The target is bacterial phosphopantetheine adenylyltransferase: MNAIYPGSFDPITNGHLDIARRALSLFDGLTVLIAKNPRKAGLFTIEERTALILGAFDHDPRVKVDSFEGLLVDYARSANANLVIRGLRAVADFEYEFQMANMNRHLYPSMETAFLMTGADFYVSSSLVREVSALGGNIDDLVPPGVAAALREKVAKRSG

The starting design is a 70-residue minibinder: EEWKKSFIKFLKLLLEYQESNDEKEKDKIYDKIEEVLEEQGVPAERFYNSLANSEELKKVIKEFIKELEQ

In silico complex, binder last:
Amino acid sequence: MNAIYPGSFDPITNGHLDIARRALSLFDGLTVLIAKNPRKAGLFTIEERTALILGAFDHDPRVKVDSFEGLLVDYARSANANLVIRGLRAVADFEYEFQMANMNRHLYPSMETAFLMTGADFYVSSSLVREVSALGGNIDDLVPPGVAAALREKVAKRSG
Amino acid sequence: EEWKKSFIKFLKLLLEYQESNDEKEKDKIYDKIEEVLEEQGVPAERFYNSLANSEELKKVIKEFIKELEQ
Repeated sequence: MNAIYPGSFDPITNGHLDIARRALSLFDGLTVLIAKNPRKAGLFTIEERTALILGAFDHDPRVKVDSFEGLLVDYARSANANLVIRGLRAVADFEYEFQMANMNRHLYPSMETAFLMTGADFYVSSSLVREVSALGGNIDDLVPPGVAAALREKVAKRSG
Repeated sequence: EEWKKSFIKFLKLLLEYQESNDEKEKDKIYDKIEEVLEEQGVPAERFYNSLANSEELKKVIKEFIKELEQ
């Protein structure tokens, strides 16, 4: 059984990696689905995010990367996929995730959402990573090494 | 209860986004959605794949608002 793991991954973080690896311990394969922001450009291009994700998994053949701009249920339906993975960071976002999963189930009744809890690790969002990086903060503990290097390069170009 | 008020606000903004035909208006609505989600500590990326126009989605949003306001 293959699962879809949607997110912006702009960039992929150690929290994303933890959830994805836990999903791979339960399922045969994982599609990391890059959600495009239709209104604003991201920090990394889709091509850059794809390369960073594949690199973070050491090109594990069980991991595929795709991107989609549109409704998640339409992607899942077109891919004949019935399982979506979501990570939960905190109690506060559970209610939103529960309601969003129910709305998606109304649209595509065959779709199931599995929630994976962060273990003892803190889940840090891509937006927080981008913010800390832009302010010159240390992000080495928050992202894979390749991503840290890429973030430093982006910040150096934008602050120049 | 605070999450419910916030989520209803989010859904109403999402419905406004779905109903708008003006790109400038959509940008403003999008910014308000991000603000609501940030106030609750919810990652904004949660709604990226709910922004495409869909008559079916609009119907579901309206149903959810009605249920939550009961």

The site combines a helical face of the target, including Y96, E97, M100, M103 and H106, with loops bearing S8, N37 to K40, and F68 to L71, and a strand bearing R86 and G87. The binder meets it with four helices. All structures and changes in binding here come from computation, not experiment. Each round mutates the parent, the best design so far, and is judged against it.

## Round 1: position 51

What does L to S at position 51, in binder helix 3, do?

Prediction: The mutation is tolerated, with no real change, and the parent stays. Serine keeps leucine's contact with target P38 and adds hydrogen bonds to the backbone of target G70. Binder N49 loses its own bond to that backbone, so gains and losses may cancel.

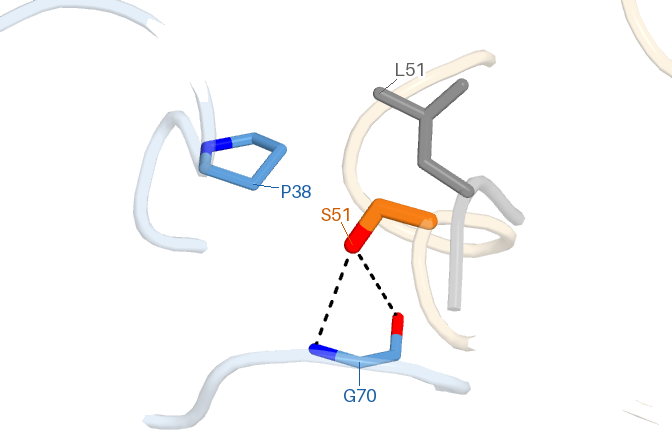
L to S at position 51 beside target P38 and G70, with the old side chain gray, the new one orange and target residues blue. Throughout, dashed lines are the polar contacts of just the one model drawn; only those that persist from model to model count as bonds in the text.

## Round 2: position 63

How does E to M at position 63, in helix 4, fare?

Prediction: It is advantageous and gives a new parent. Glutamate only grazes target H106, whereas methionine rests against it. A flexible, nonpolar side chain probably covers the histidine ring better than a charged one that prefers water.

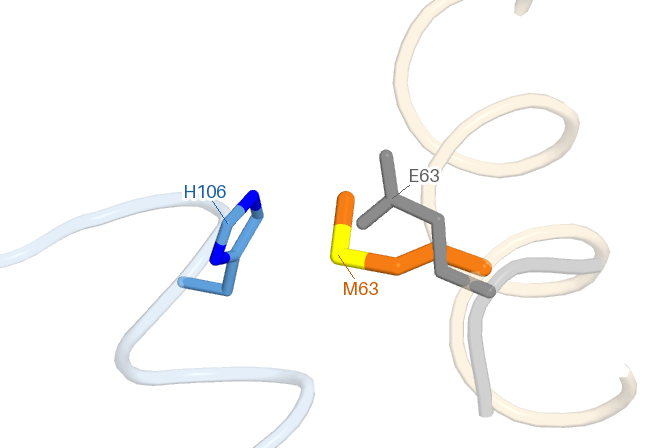
E to M at position 63, with target H106.

## Round 3: position 57

What follows from L to F at position 57, also in helix 4?

Prediction: The effect is neutral, so the parent stands. Leucine touches target L71, and the larger ring also reaches target M103 and L107. Binder Y48 loses contact with target P38, however, and the wider hydrophobic coverage brings no net gain.

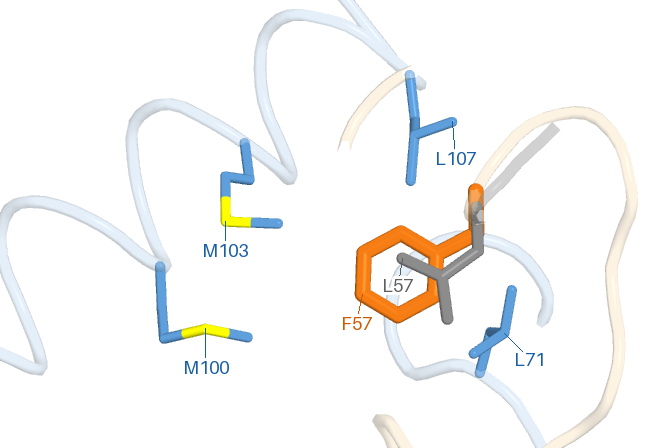
L to F at position 57, with target L71, M100, M103 and L107.

## Round 4: position 23

What happens with E to V at position 23, in helix 2?

Prediction: This mutation is damaging and is dropped. Valine keeps the backbone hydrogen bond to target R39 but cannot form glutamate's salt bridge with it. Losing that charge pairing is the likely cost.

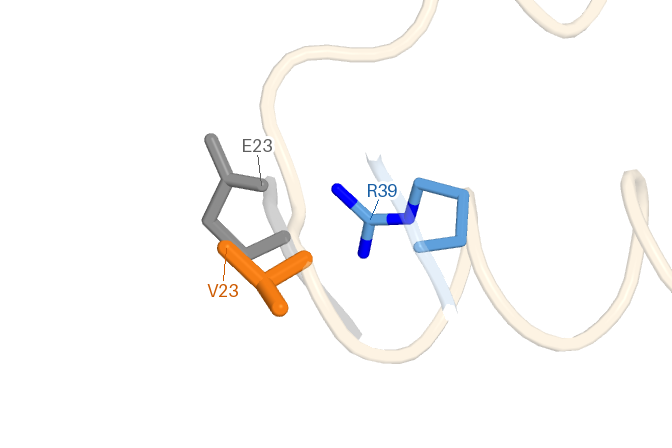
E to V at position 23, with target R39.

## Round 5: position 17

And Y to S at position 17, in helix 1?

Prediction: Serine is damaging, and tyrosine stays. The ring lies against target R39, while serine makes no lasting target contact. Binder E23 also loses its backbone bond to R39, and binder Y30 its bond to target N37. The tyrosine may therefore help steady this whole loop contact.

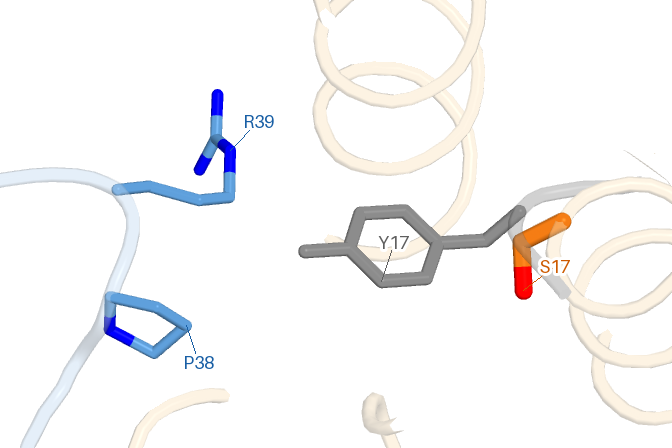
Y to S at position 17, with target P38 and R39.

## Round 6: position 42

What comes of V to I at position 42, in the loop after helix 2?

Prediction: The change is advantageous, and this design becomes the parent. Both side chains contact target Y96, but isoleucine's extra carbon may fill the space more snugly. Binder R46 and F47 also settle against target E97, suggesting a better seat for helix 3.

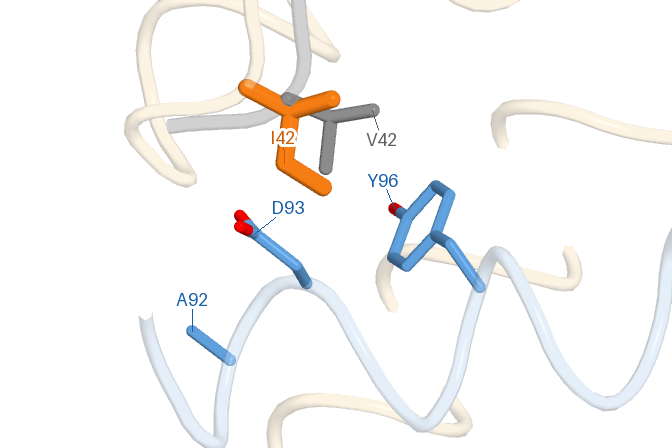
V to I at position 42, with target A92, D93 and Y96.

## Round 7: position 57

How does L to F at position 57 do in this parent?

Prediction: It is again tolerated without benefit, and is not kept. Leucine here already touches target L71 and L107, so phenylalanine adds only target M103. This greasy patch seems to accept either size.

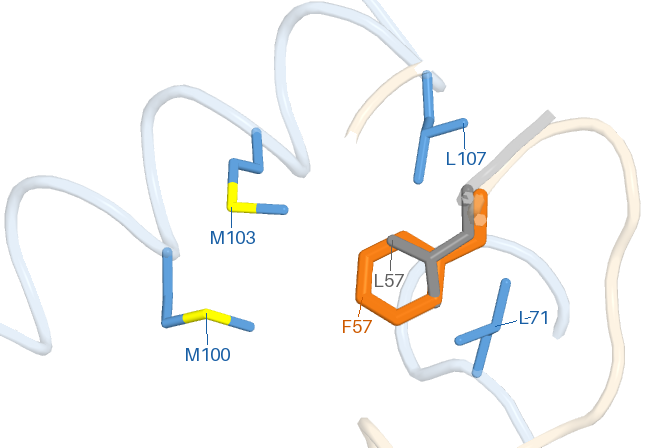
L to F at position 57, with target L71, M100, M103 and L107.

## Round 8: positions 6, 43, 45 and 49

What if S to W at position 6, P to H at 43, E to N at 45 and N to L at 49 come together?

Prediction: The set is damaging and is discarded. Binder W6 loses serine's hydrogen bonds to target Y96, and binder N45 loses glutamate's links to target S8 and R130. Binder L49 touches target P6 and F68 but gives up hydrogen bonds to the target backbone at F68, G70 and L72. Binder H43 gains contact with target S125. The lost polar contacts plausibly dominate, though no single mutation can be blamed.

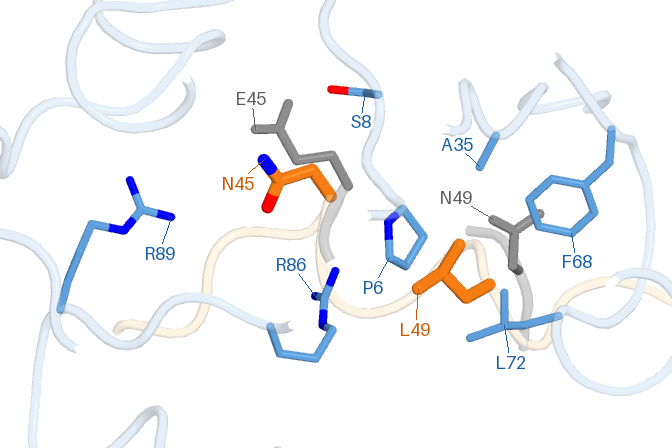
N to L at position 49 and E to N at position 45, with target residues including P6, S8, F68 and L72.

## Round 9: position 50

What is the effect of S to A at position 50, in helix 3?

Prediction: It is damaging, leaving the parent in place. Both residues merely brush target L71 and M100, so direct contacts do not explain the result. Neighbouring binder N49 loses its hydrogen bond to the backbone of target F68, which could reflect a local shift.

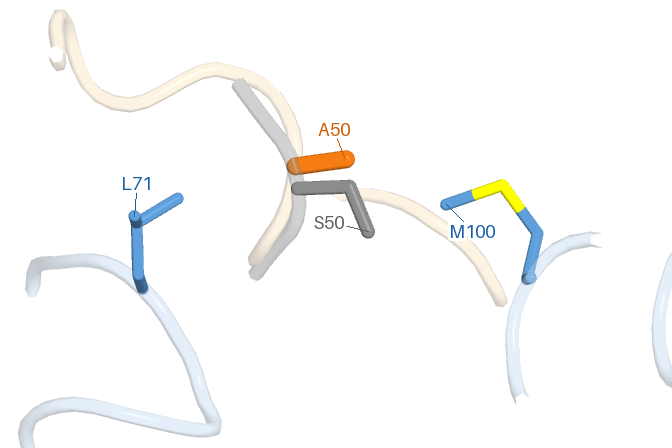
S to A at position 50, with target L71 and M100.

## Round 10: position 46

How does R to E at position 46, in helix 3, turn out?

Prediction: The charge reversal is damaging and is not kept. Arginine forms a salt bridge with target E97 and hydrogen bonds with target R86 and G87, despite lying near R86's positive charge. Glutamate pairs with R86 instead, but loses those hydrogen bonds and faces E97's negative charge. Arginine's longer reach and partnership with E97 appear to matter more.

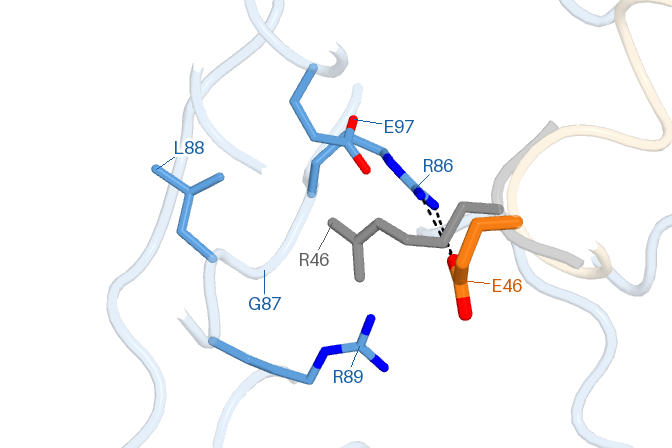
R to E at position 46, with target R86, G87, L88, R89 and E97.

## Round 11: positions 20, 47, 54 and 57

What about S to T at position 20, F to Y at 47, S to N at 54 and L to F at 57?

Prediction: Together they are advantageous, and all four enter the parent. Binder Y47 keeps phenylalanine's contacts with target Y96, E97 and M100, and adds a hydrogen bond to E97. Binder N54 sits more firmly on target L71, binder F57 adds target M103, and position 20 has no stable target contact either way. Since F57 alone was neutral, the new bond is an appealing explanation, but the credit belongs to the group.

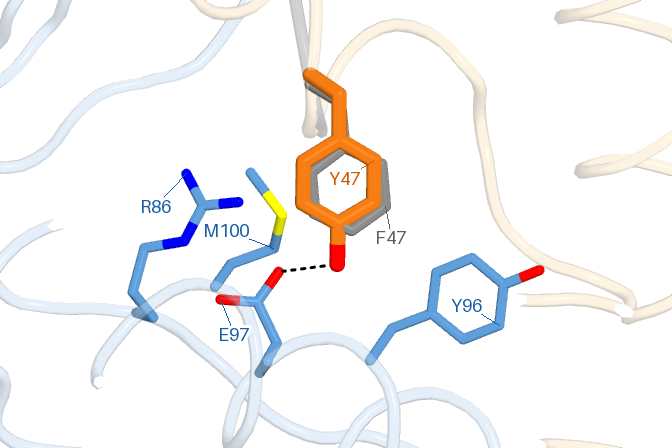
F to Y at position 47, with target R86, Y96, E97 and M100.

## Round 12: positions 7, 26, 34 and 60

What results from F to Y at position 7, K to R at 26, E to Q at 34 and V to I at 60?

Prediction: The combination is severely damaging, and the parent is retained. Binder Y7 trades contact with target M100 for M103, bringing a hydroxyl to a largely hydrophobic surface. Binder R26 puts positive charge near target R39, where lysine had rested against it. Binder Q34 loses the salt bridge to target K40, while binder I60 keeps valine's partners. Several conservative changes may add up, but their shares are unknown.

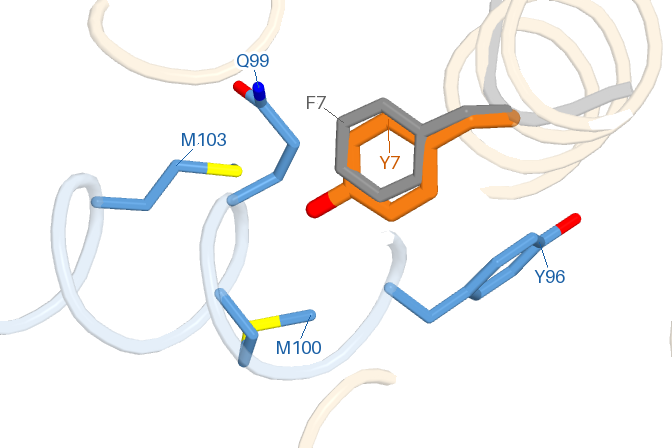
F to Y at position 7, with target Y96, Q99, M100 and M103.

## Round 13: position 51

What does L to F at position 51 do?

Prediction: Phenylalanine is tolerated but brings no gain, so leucine stays. Both lie against target P38. With serine also neutral earlier, this position seems fairly indifferent to size and polarity.

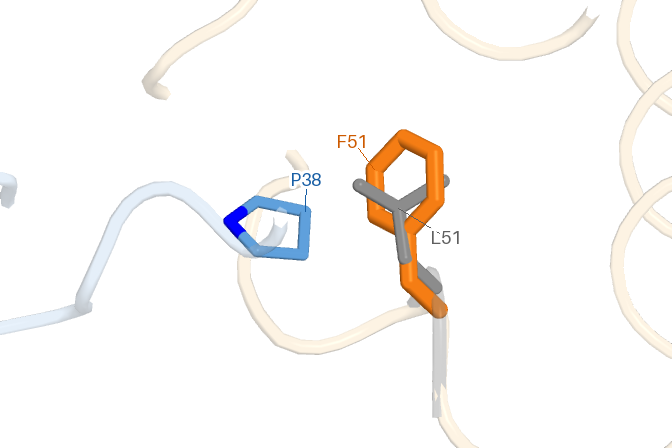
L to F at position 51, with target P38.

## Round 14: position 47

How does Y to H at position 47 compare?

Prediction: Histidine is damaging and is set aside. It only skims target Y96, E97 and M100, and tyrosine's hydrogen bond to E97 disappears. The smaller ring probably falls short of this surface. Because packing and bonding go together, the hydroxyl's own value remains unresolved.

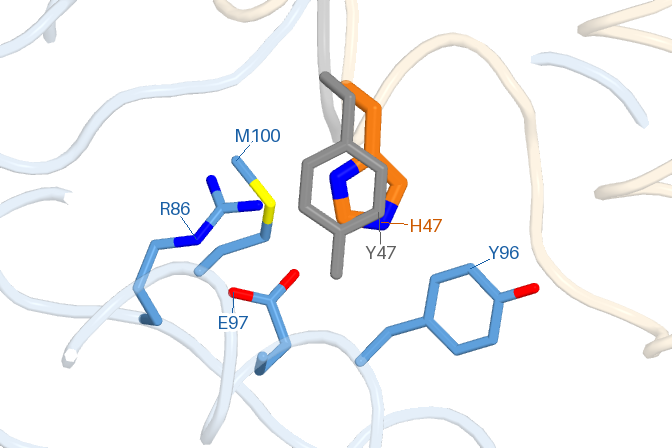
Y to H at position 47, with target R86, Y96, E97 and M100.

## Round 15: positions 6, 42, 45 and 60

What follows from S to T at position 6, I to V at 42, E to D at 45 and V to I at 60?

Prediction: These mutations are jointly damaging, and none is kept. Binder T6 retains a hydrogen bond to target Y96 but loses the backbone one. Binder D45 and I60 keep their predecessors' partners, and binder V42 touches target A92 as well as Y96. Undoing round 6 may contribute, but the contacts reveal no clear cause.

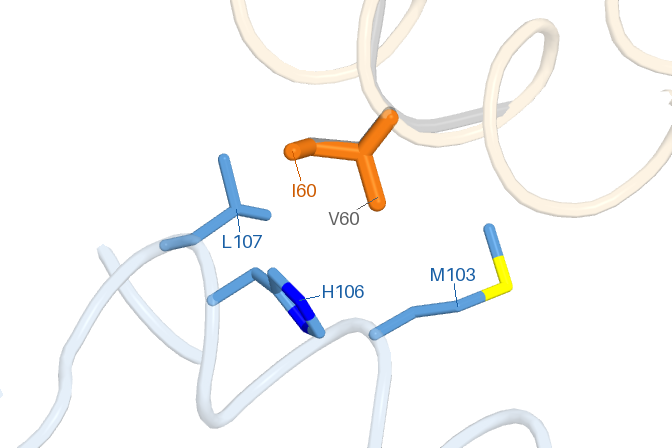
V to I at position 60, with target M103, H106 and L107.

## Round 16: positions 10, 11, 36 and 47

What happens with F to V at position 10, L to H at 11, V to F at 36 and Y to F at 47?

Prediction: The set is strongly damaging, and the parent stands. Binder V10 scarcely reaches target Y96, and binder F36 loses valine's faint contact with it. Binder H11 still meets target M103, now with a polar ring. Binder F47 has no lasting target contact, and binder S6 and F7 lose their hydrogen bonds to Y96. Phenylalanine at 47 fitted in earlier parents, so a broader disruption around Y96 seems likelier than a missing hydroxyl alone.

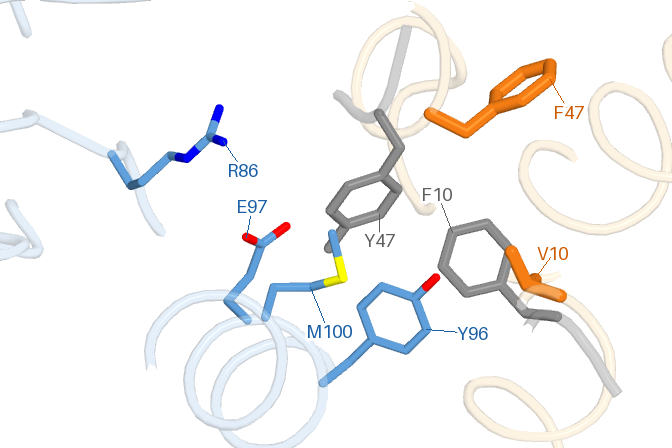
Y to F at position 47 and F to V at position 10, with target R86, Y96, E97 and M100.

## What the predictions favor

The best design comes from round 11 and is predicted to be far better than the start, with a confidently modelled interface. It carries T20, I42, Y47, N54, F57 and M63: EEWKKSFIKFLKLLLEYQETNDEKEKDKIYDKIEEVLEEQGIPAERYYNSLANNEEFKKVIKMFIKELEQ

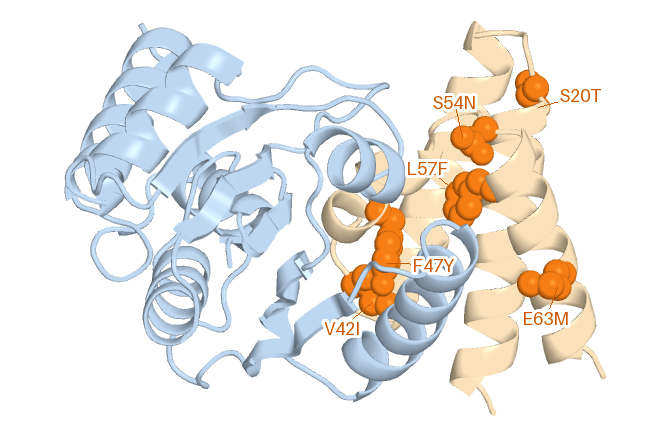
The final complex, with the target pale blue, the binder pale orange and side chains that differ from the start as orange spheres.

The predictions favor surrounding target Y96 with binder F7, F10, I42 and Y47, with serine at 6 for hydrogen bonding. Target E97 suits arginine at binder position 46 and tyrosine at 47, while binder E45 and N49 supply polar contacts to target S8 and the F68 to G70 backbone.

At target R39 and K40, the models favor acidic partners, namely binder E23, D27, D31 and E34, supported by the rings of binder Y17 and Y30. Of these, only positions 17 and 23 were tested alone. The target surface from M103 to L107 suits nonpolar side chains at binder positions 57, 60, 63 and 64, notably methionine against H106. Positions 51 and 57 allow some latitude.

The predictions argue against removing the charge at 23, reversing it at 46, shrinking or removing the rings at 17 and 47, and replacing serine with alanine at 50. Extra contacts alone do not guarantee a predicted gain.